Side-chain changes in a minibinder against a bacterial response regulator domain

The target was a bacterial protein containing a response regulatory domain.

Target sequence: MKSILIVEDDSFLSDMYQTKFLSAGYDVRVADDGEQCLQALKDGFRPDVMLLDVVMPRMDGIELLAAVKKDDNFKNIPVILLTNLGQESDIKRGMEMGAVDYLVKAHFTPSEVARKVEEIMKTRG

Starting binder, 63 residues: MNEEEREKLLKAIRLLRRRAEAIYGEDDPEERLEDWLEDIVEFNGFDEEAKEILYRLLEEMFQ

Predicted structure:
């Protein structure tokens, strides 16, 4: 069974992601912000992939990515960024920090995000 | 429509408006929003009245 950690502060959107990944057979954890994300990892949740929304009002998602990639216990977790249009500098920074891909939210419905994540996971493993 | 369904409908409307703003001026924005609406309807279990409201909203965005 594959597992995913979804970091998204919009509960309506994260509920749709969670439903789609649960129906695809994933073990799913949702974090509303970076503190919840880091706590889930520290509590022993070991996701096979993270879906990280960099567009969060109280938090710089790029700083969260940096914290994850700095920790020897978590740095090998593949991270896919969810971004908005016009965030090219954040995308560049995130990819340089080790994100494995990015998806622009306006271009990918929740169903399309789930399909893309599965495609990325197939090529990595 | 009960209160829970009305709150979900309002959240769906707000999401669609945010996506419409994000793709303003792109090629074929109506098709992208139709794809979003299809997912929203599929995953939230809206009744026929709520679906009609959402599809009508989408049509009004592209008048």
């Amino acid at each position: 069974m594959k597992s995913i950690l979804i970091v998204e502060d919009d509960s309506f959107l994260s509920d749709m992601y969670q439903t789609k990944f649960l129906s695809a057979g994933y073990d799913v954890r949702v974090a509303d912000d970076g503190e919840q994300c880091l706590q889930a990892l520290k509590d022993g949740f070991r996701p096979d992939v993270m879906l990280l929304d960099v567009v969060m009002p109280r938090m710089d998602g790029i700083e969260l990515l940096a914290a994850v990639k700095k920790d020897d216990n978590f740095k090998n977790i593949p991270v896919i960024l969810l971004t908005n249009l016009g965030q090219e500098s954040d995308i560049k920074r995130g990819m340089e920090m080790g994100a494995v891909d990015y998806l622009v939210k306006a271009h990918f419905t929740p169903s399309e995000v789930a399909r893309k994540v599965e495609e990325i996971m197939k090529t990595r493993g | 429509m009960n209160e829970e369904e009305r709150e979900k409908l309002l959240k769906a409307i707000r999401l669609l408006r945010r996506r419409a703003e994000a793709i303003y001026g792109e090629d074929d924005p109506e098709e992208r929003l139709e794809d979003w609406l299809e997912d929203i309807v599929e995953f939230n279990g809206f009744d026929e009245e709520a679906k009609e409201i959402l599809y009508r909203l989408l049509e009004e965005m592209f008048q």

The site combined a helical patch around the target's Phe12 and Met16 with a stretch from Lys105 to Glu112, and it faced the binder's first two helices. All structures and binding outcomes here were computed, and none came from an assay. Each variant was built on the template, the best design at that point. Substitutions always refer to the binder.

The first variant changed Arg19 to Ile. In helix 1, the arginine had rested on the target's Ala106, near the positive charge of Lys105. The substitution appeared to enhance predicted binding and was carried forward. Isoleucine kept the Ala106 contact, and the binder's Trp36 gained a hydrogen bond to that residue's backbone. Relief of charge repulsion probably helped.

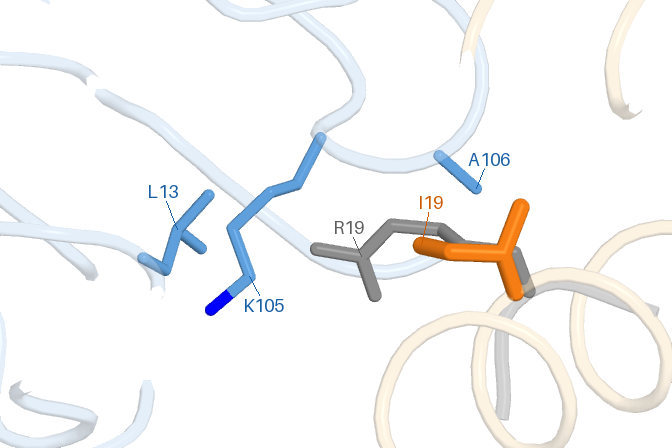
Arg19 to Ile beside the target's Leu13, Lys105 and Ala106, with the old side chain gray, the new one orange and target residues blue. These views use one predicted model apiece and draw its polar contacts as dashes; a bond that most other predictions lack is treated as absent in the text.

Next came Ile23 to Leu and Asn44 to Val. Ile23 had grazed the target's Leu85, Ala106 and His107, while Asn44, in helix 2, lay against its Phe12. In modeled binding the advantage went to the variant, which became the template. Leu23 settled onto the target's Ala106, and Val44, now joined by the binder's Phe43, met Phe12. Better nonpolar packing was a plausible cause, though neither substitution was isolated.

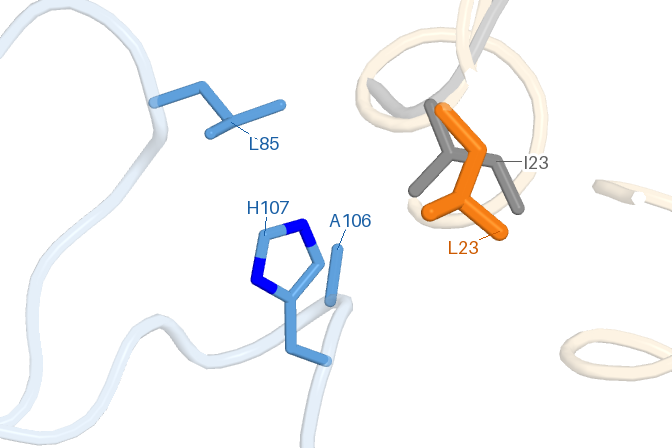
Ile23 to Leu near the target's Leu85, Ala106 and His107.

Another variant combined Lys8 to Asn, Glu34 to Tyr, Asp35 to Ala and Asp39 to Glu. Lys8 had brushed the target's Phe12, and Glu34 had no steady contact. Asp35 sat near the target's Glu112, while Asp39 hydrogen-bonded to its Thr109 and Ser111 and paired with Lys20. The complex showed improved predicted binding, and all four were kept. Glu39 retained the hydrogen bonds without the salt bridge, Ala35 removed a like-charge pairing, and the other two remained peripheral. Less repulsion may have contributed, but the credit could not be divided.

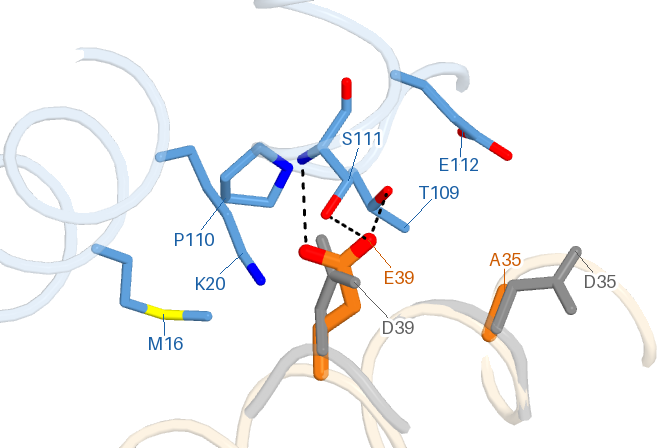
Asp39 to Glu and Asp35 to Ala beside the target's Lys20, Thr109, Ser111 and Glu112.

Leu15 to Val, Leu23 to Asn, Ile40 to Arg and Glu42 to Ile were tried together. On the target, Leu15 had touched Phe12, Leu23 Ala106, and Ile40 both Phe12 and Met16, while Glu42 skimmed Lys20. Predicted affinity fell sharply, and no reliable pose emerged. Putting a charge against the hydrophobic patch was one possible cause.

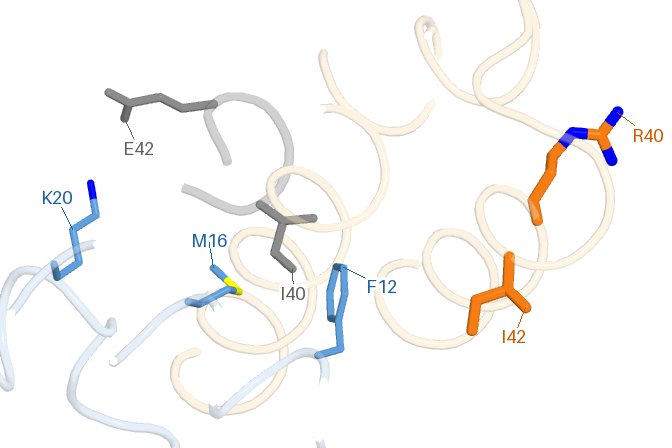
Ile40 to Arg and Glu42 to Ile, overlaid on the template's pose, near the target's Phe12, Met16 and Lys20.

The next set was Lys11 to Ile, Leu23 to Met, Arg32 to Val and Ala35 to Arg. Lys11 and Leu23 had rested on the target's Phe12 and Ala106, respectively, and Ala35 grazed its Thr109. Arg32 had bonded to the target's His107 backbone and Glu112. The set appeared to impair modeled binding. Arg35 took over both polar links, Ile11 stayed on Phe12, and Met23 and Val32 touched His107. With so much preserved, the contacts did not explain the loss.

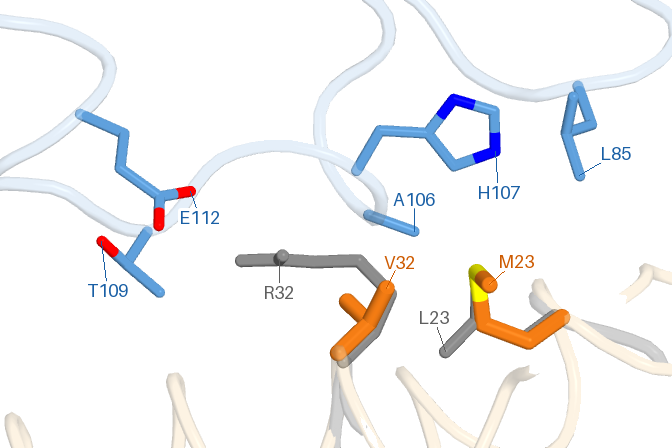
Arg32 to Val and Leu23 to Met near the target's Ala106, His107 and Glu112.

Val44 to Ala shortened a side chain lying on the target's Phe12. Predicted binding was roughly tied with the template, which stayed. Alanine still reached the ring, suggesting that little bulk was needed here.

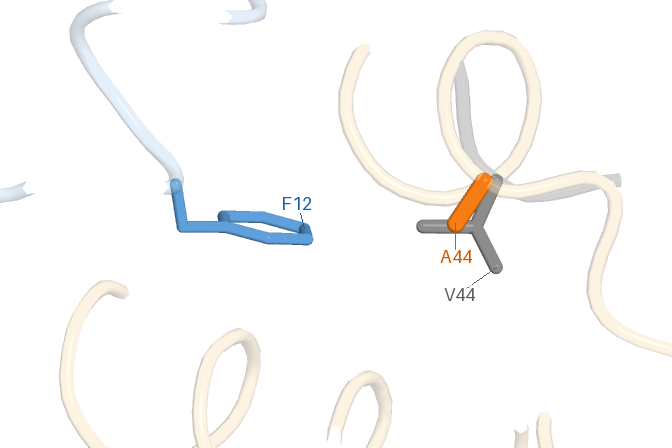
Val44 to Ala beside the target's Phe12.

Glu26 to Asp, Ala35 to Leu, Glu39 to Ser and Phe43 to Tyr came next. Glu26, in a loop, had hydrogen-bonded to the target's His107, and Glu39 to its Thr109 and Ser111. Ala35 had grazed Thr109, and Phe43 covered the target's Phe12, Asp15, Met16 and Thr19. The complex showed severely impaired predicted binding, with no dependable pose. The shorter residues at 26 and 39 may have fallen short of their partners.

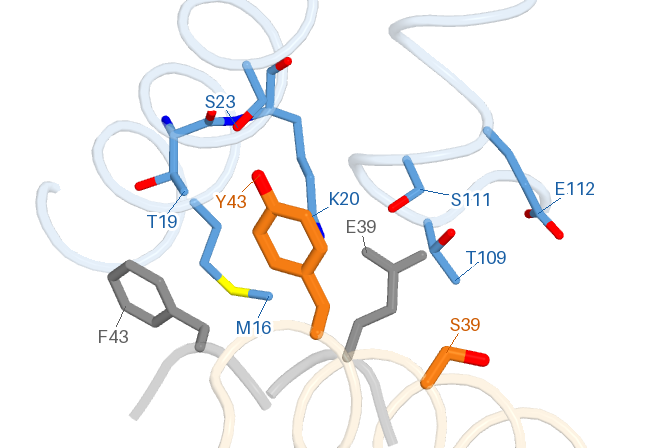
Glu39 to Ser and Phe43 to Tyr, overlaid on the template's pose, near the target's Met16, Thr19, Thr109 and Ser111.

Glu52 to Arg and Glu60 to Lys reversed two charges in helix 3, neither in steady contact with the target. Predicted affinity was about preserved, and the template stood. The new residues also stayed clear of the target, which probably explained the tolerance.

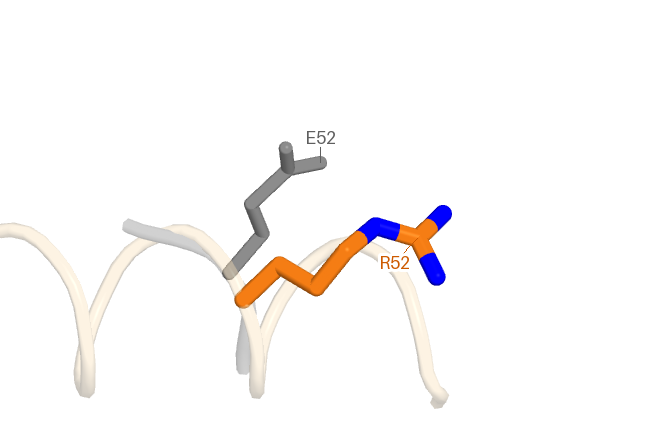
Glu52 to Arg, with no target residue close enough to draw.

Arg18 to Lys was paired with Glu39 to Phe. Arg18 had formed a salt bridge with the target's Asp10, close to Lys105, while Glu39 bonded to its Thr109 and Ser111. The pair appeared to impair modeled binding greatly, leaving the pose uncertain. Lysine kept the charge, but phenylalanine could not replace the hydrogen bonds, making it the likelier cause.

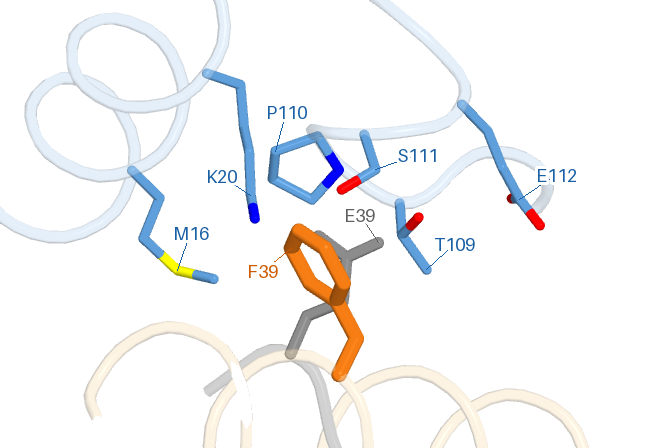
Glu39 to Phe, overlaid on the template's pose, near the target's Thr109, Pro110 and Ser111.

Glu7 to Arg altered a helix 1 residue with no lasting target contact. The computed comparison was about even, so the template remained. Arginine found no partner either, so charge here seemed to matter little.

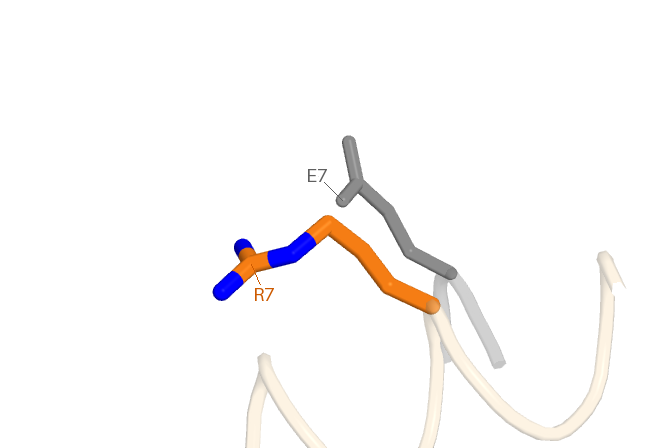
Glu7 to Arg, with no target residue within drawing range.

Arg17 to Ala trimmed another helix 1 residue that made no consistent contact. The complex showed essentially unchanged predicted binding, and the substitution was not kept. Alanine, which suits helices, likewise stayed off the target.

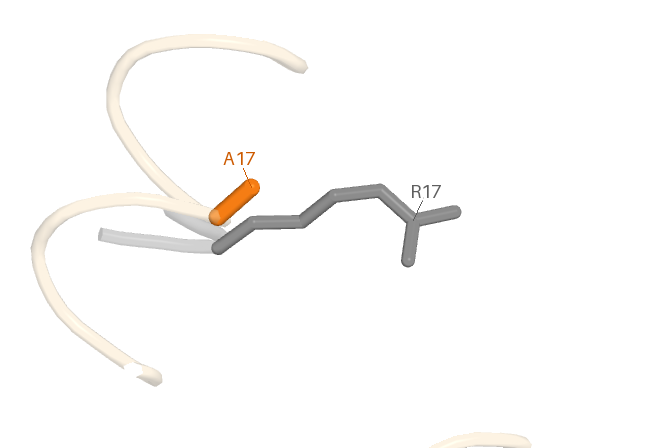
Arg17 to Ala, with no target residue near enough to show.

Lys11 to Gly, Ala12 to Val, Ala22 to Gly and Glu39 to Met were combined. Lys11 and Ala12 had lain against the target's Phe12, Ala22 brushed its Leu85 and Ala106, and Glu39 held its Thr109 and Ser111. Predicted affinity dropped steeply, and the binder could not be placed with confidence. The glycines may have loosened helix 1, and methionine lacked the carboxylate for those hydrogen bonds.

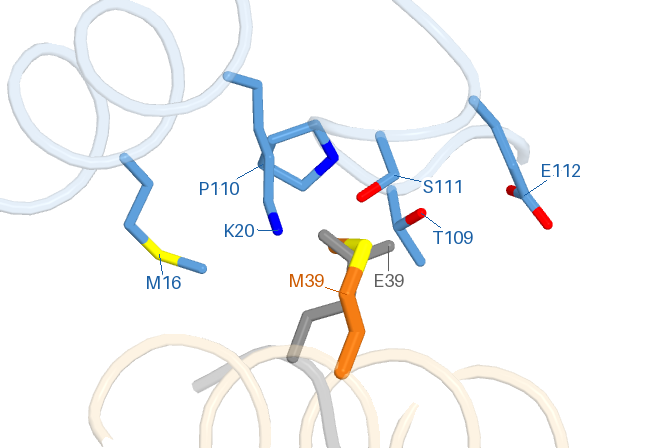
Glu39 to Met, overlaid on the template's pose, near the target's Thr109, Ser111 and Glu112.

Leu23 to Gln and Glu39 to Ser changed the residues contacting the target's Ala106 and its Thr109 and Ser111, respectively. They appeared to weaken predicted binding greatly, and no trustworthy pose resulted. A polar group at a nonpolar contact, a shorter hydrogen-bonding side chain, or both could have been responsible.

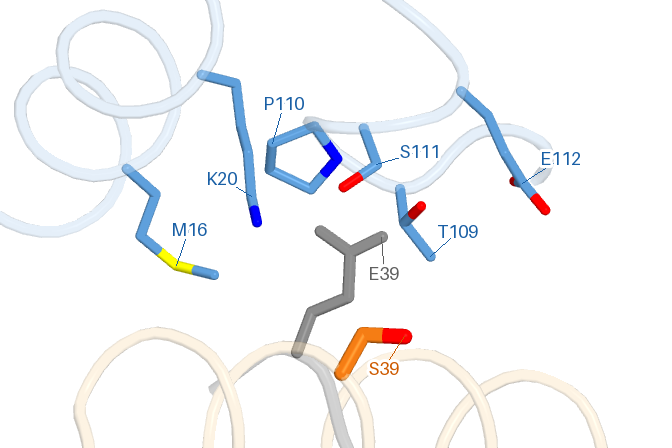
Glu39 to Ser, overlaid on the template's pose, near the target's Lys20, Thr109 and Ser111.

Lys11 to Tyr came with Arg32 to His. Lys11 had leaned on the target's Phe12, and Arg32 linked its His107 and Glu112. In modeled binding the template held a large advantage, and the variant's pose was unresolved. Histidine, shorter and mostly neutral, probably could not keep both links, though tyrosine might also have crowded Phe12.

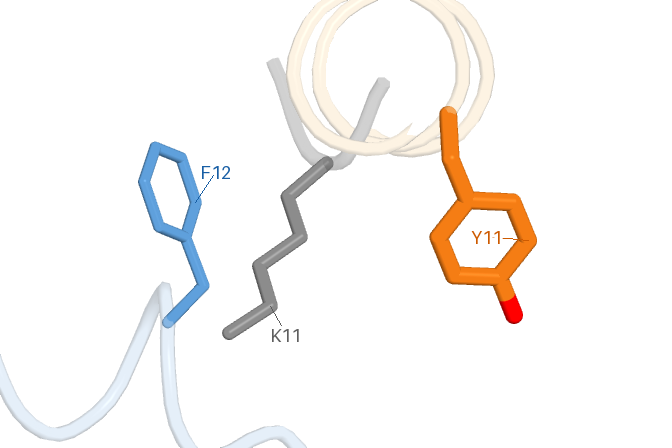
Lys11 to Tyr, overlaid on the template's pose, beside the target's Phe12.

Leu23 to Phe enlarged the side chain on the target's Ala106. The complex showed impaired predicted binding. The ring kept that contact and also reached the target's His107, as methionine had, so the extra bulk may have fitted poorly despite touching more.

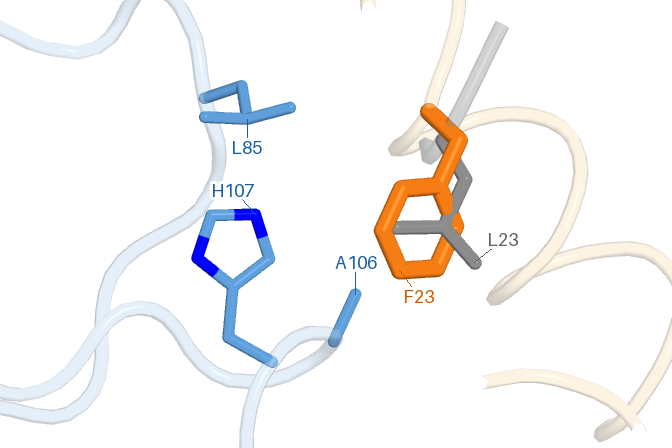
Leu23 to Phe near the target's Leu85, Ala106 and His107.

Ala12 to Arg, Ile19 to Val, Ala22 to Glu and Glu26 to Asp went in together. On the target, Ala12 had touched Phe12, Ile19 had rested on Ala106, Ala22 had skimmed Leu85 and Ala106, and Glu26 had bonded to His107. Predicted affinity fell a long way. Arg12 still met Phe12, and Glu22 lay against the target's Asn84 and Ala106, but Val19 and Asp26 only grazed their partners. Their lost reach was a plausible contributor.

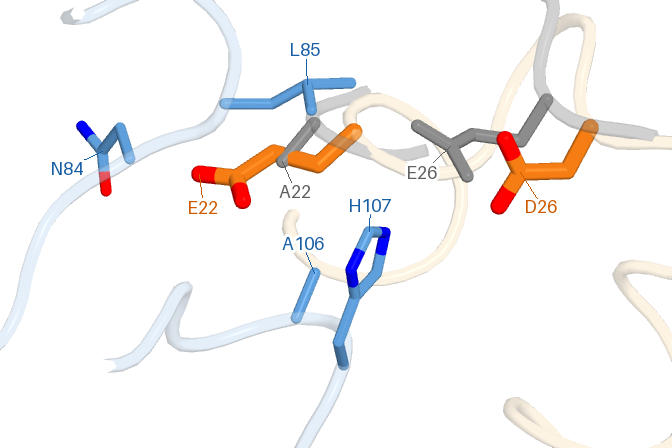
Ala22 to Glu and Glu26 to Asp near the target's Asn84, Leu85, Ala106 and His107.

Glu39 to Gln and Ile40 to Ser altered neighbors that had engaged the target's Thr109 and Ser111 and its Phe12 and Met16, respectively. The pair appeared to impair modeled binding severely, with no credible pose. Glutamine gave up the charge and serine the hydrophobic bulk, and either might have mattered.

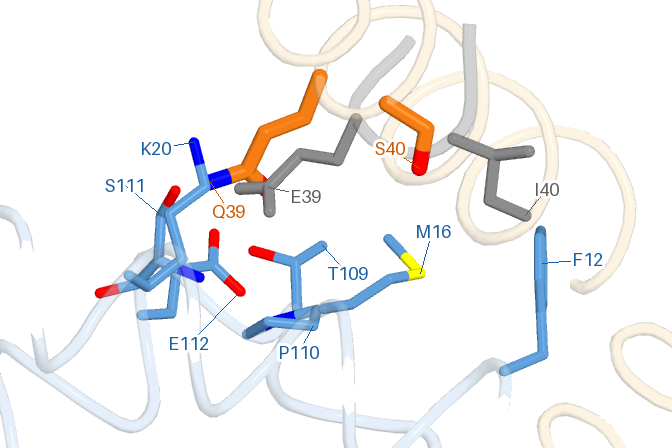
Glu39 to Gln and Ile40 to Ser, overlaid on the template's pose, near the target's Phe12, Met16, Thr109 and Ser111.

The best design overall was the third variant, carrying Asn8, Ile19, Leu23, Tyr34, Ala35, Glu39 and Val44. Its predicted binding was far better than the starting binder's, and its interface was modeled with confidence.

Final sequence: MNEEERENLLKAIRLLRRIAEALYGEDDPEERLYAWLEEIVEFVGFDEEAKEILYRLLEEMFQ

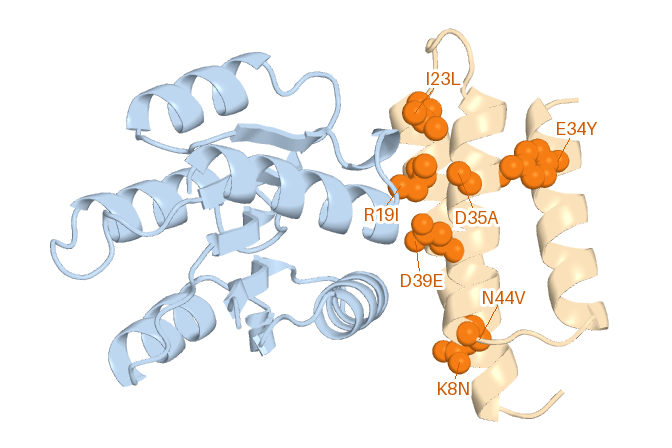
The final complex, with the target pale blue, the binder pale orange and side chains that differ from the start as orange spheres.

For this target, the predictions favored nonpolar cover over its Phe12 and Met16, supplied by the binder's Leu15, Ile40 and Phe43, with a small residue sufficient at 44. They favored medium aliphatic side chains, Ile19 and Leu23, against the target's Ala106. The binder's Trp36, never varied, lay across the target's Leu13, Phe108, Thr109 and Pro110. The preferred polar links ran from the binder's Arg18 to Asp10, Glu26 to His107, Arg32 to His107 and Glu112, and Glu39 to Thr109 and Ser111.

Every variant lacking an acid at binder position 39 was predicted to bind far worse, although each carried other substitutions. With the same caveat, the predictions argued against polar residues at 23 and 40, shorter ones at 26 and 32, and an acid at 35. Single substitutions disfavored arginine at 19 and phenylalanine at 23. Positions 7, 17, 52 and 60 tolerated the changes tried but offered no predicted gain.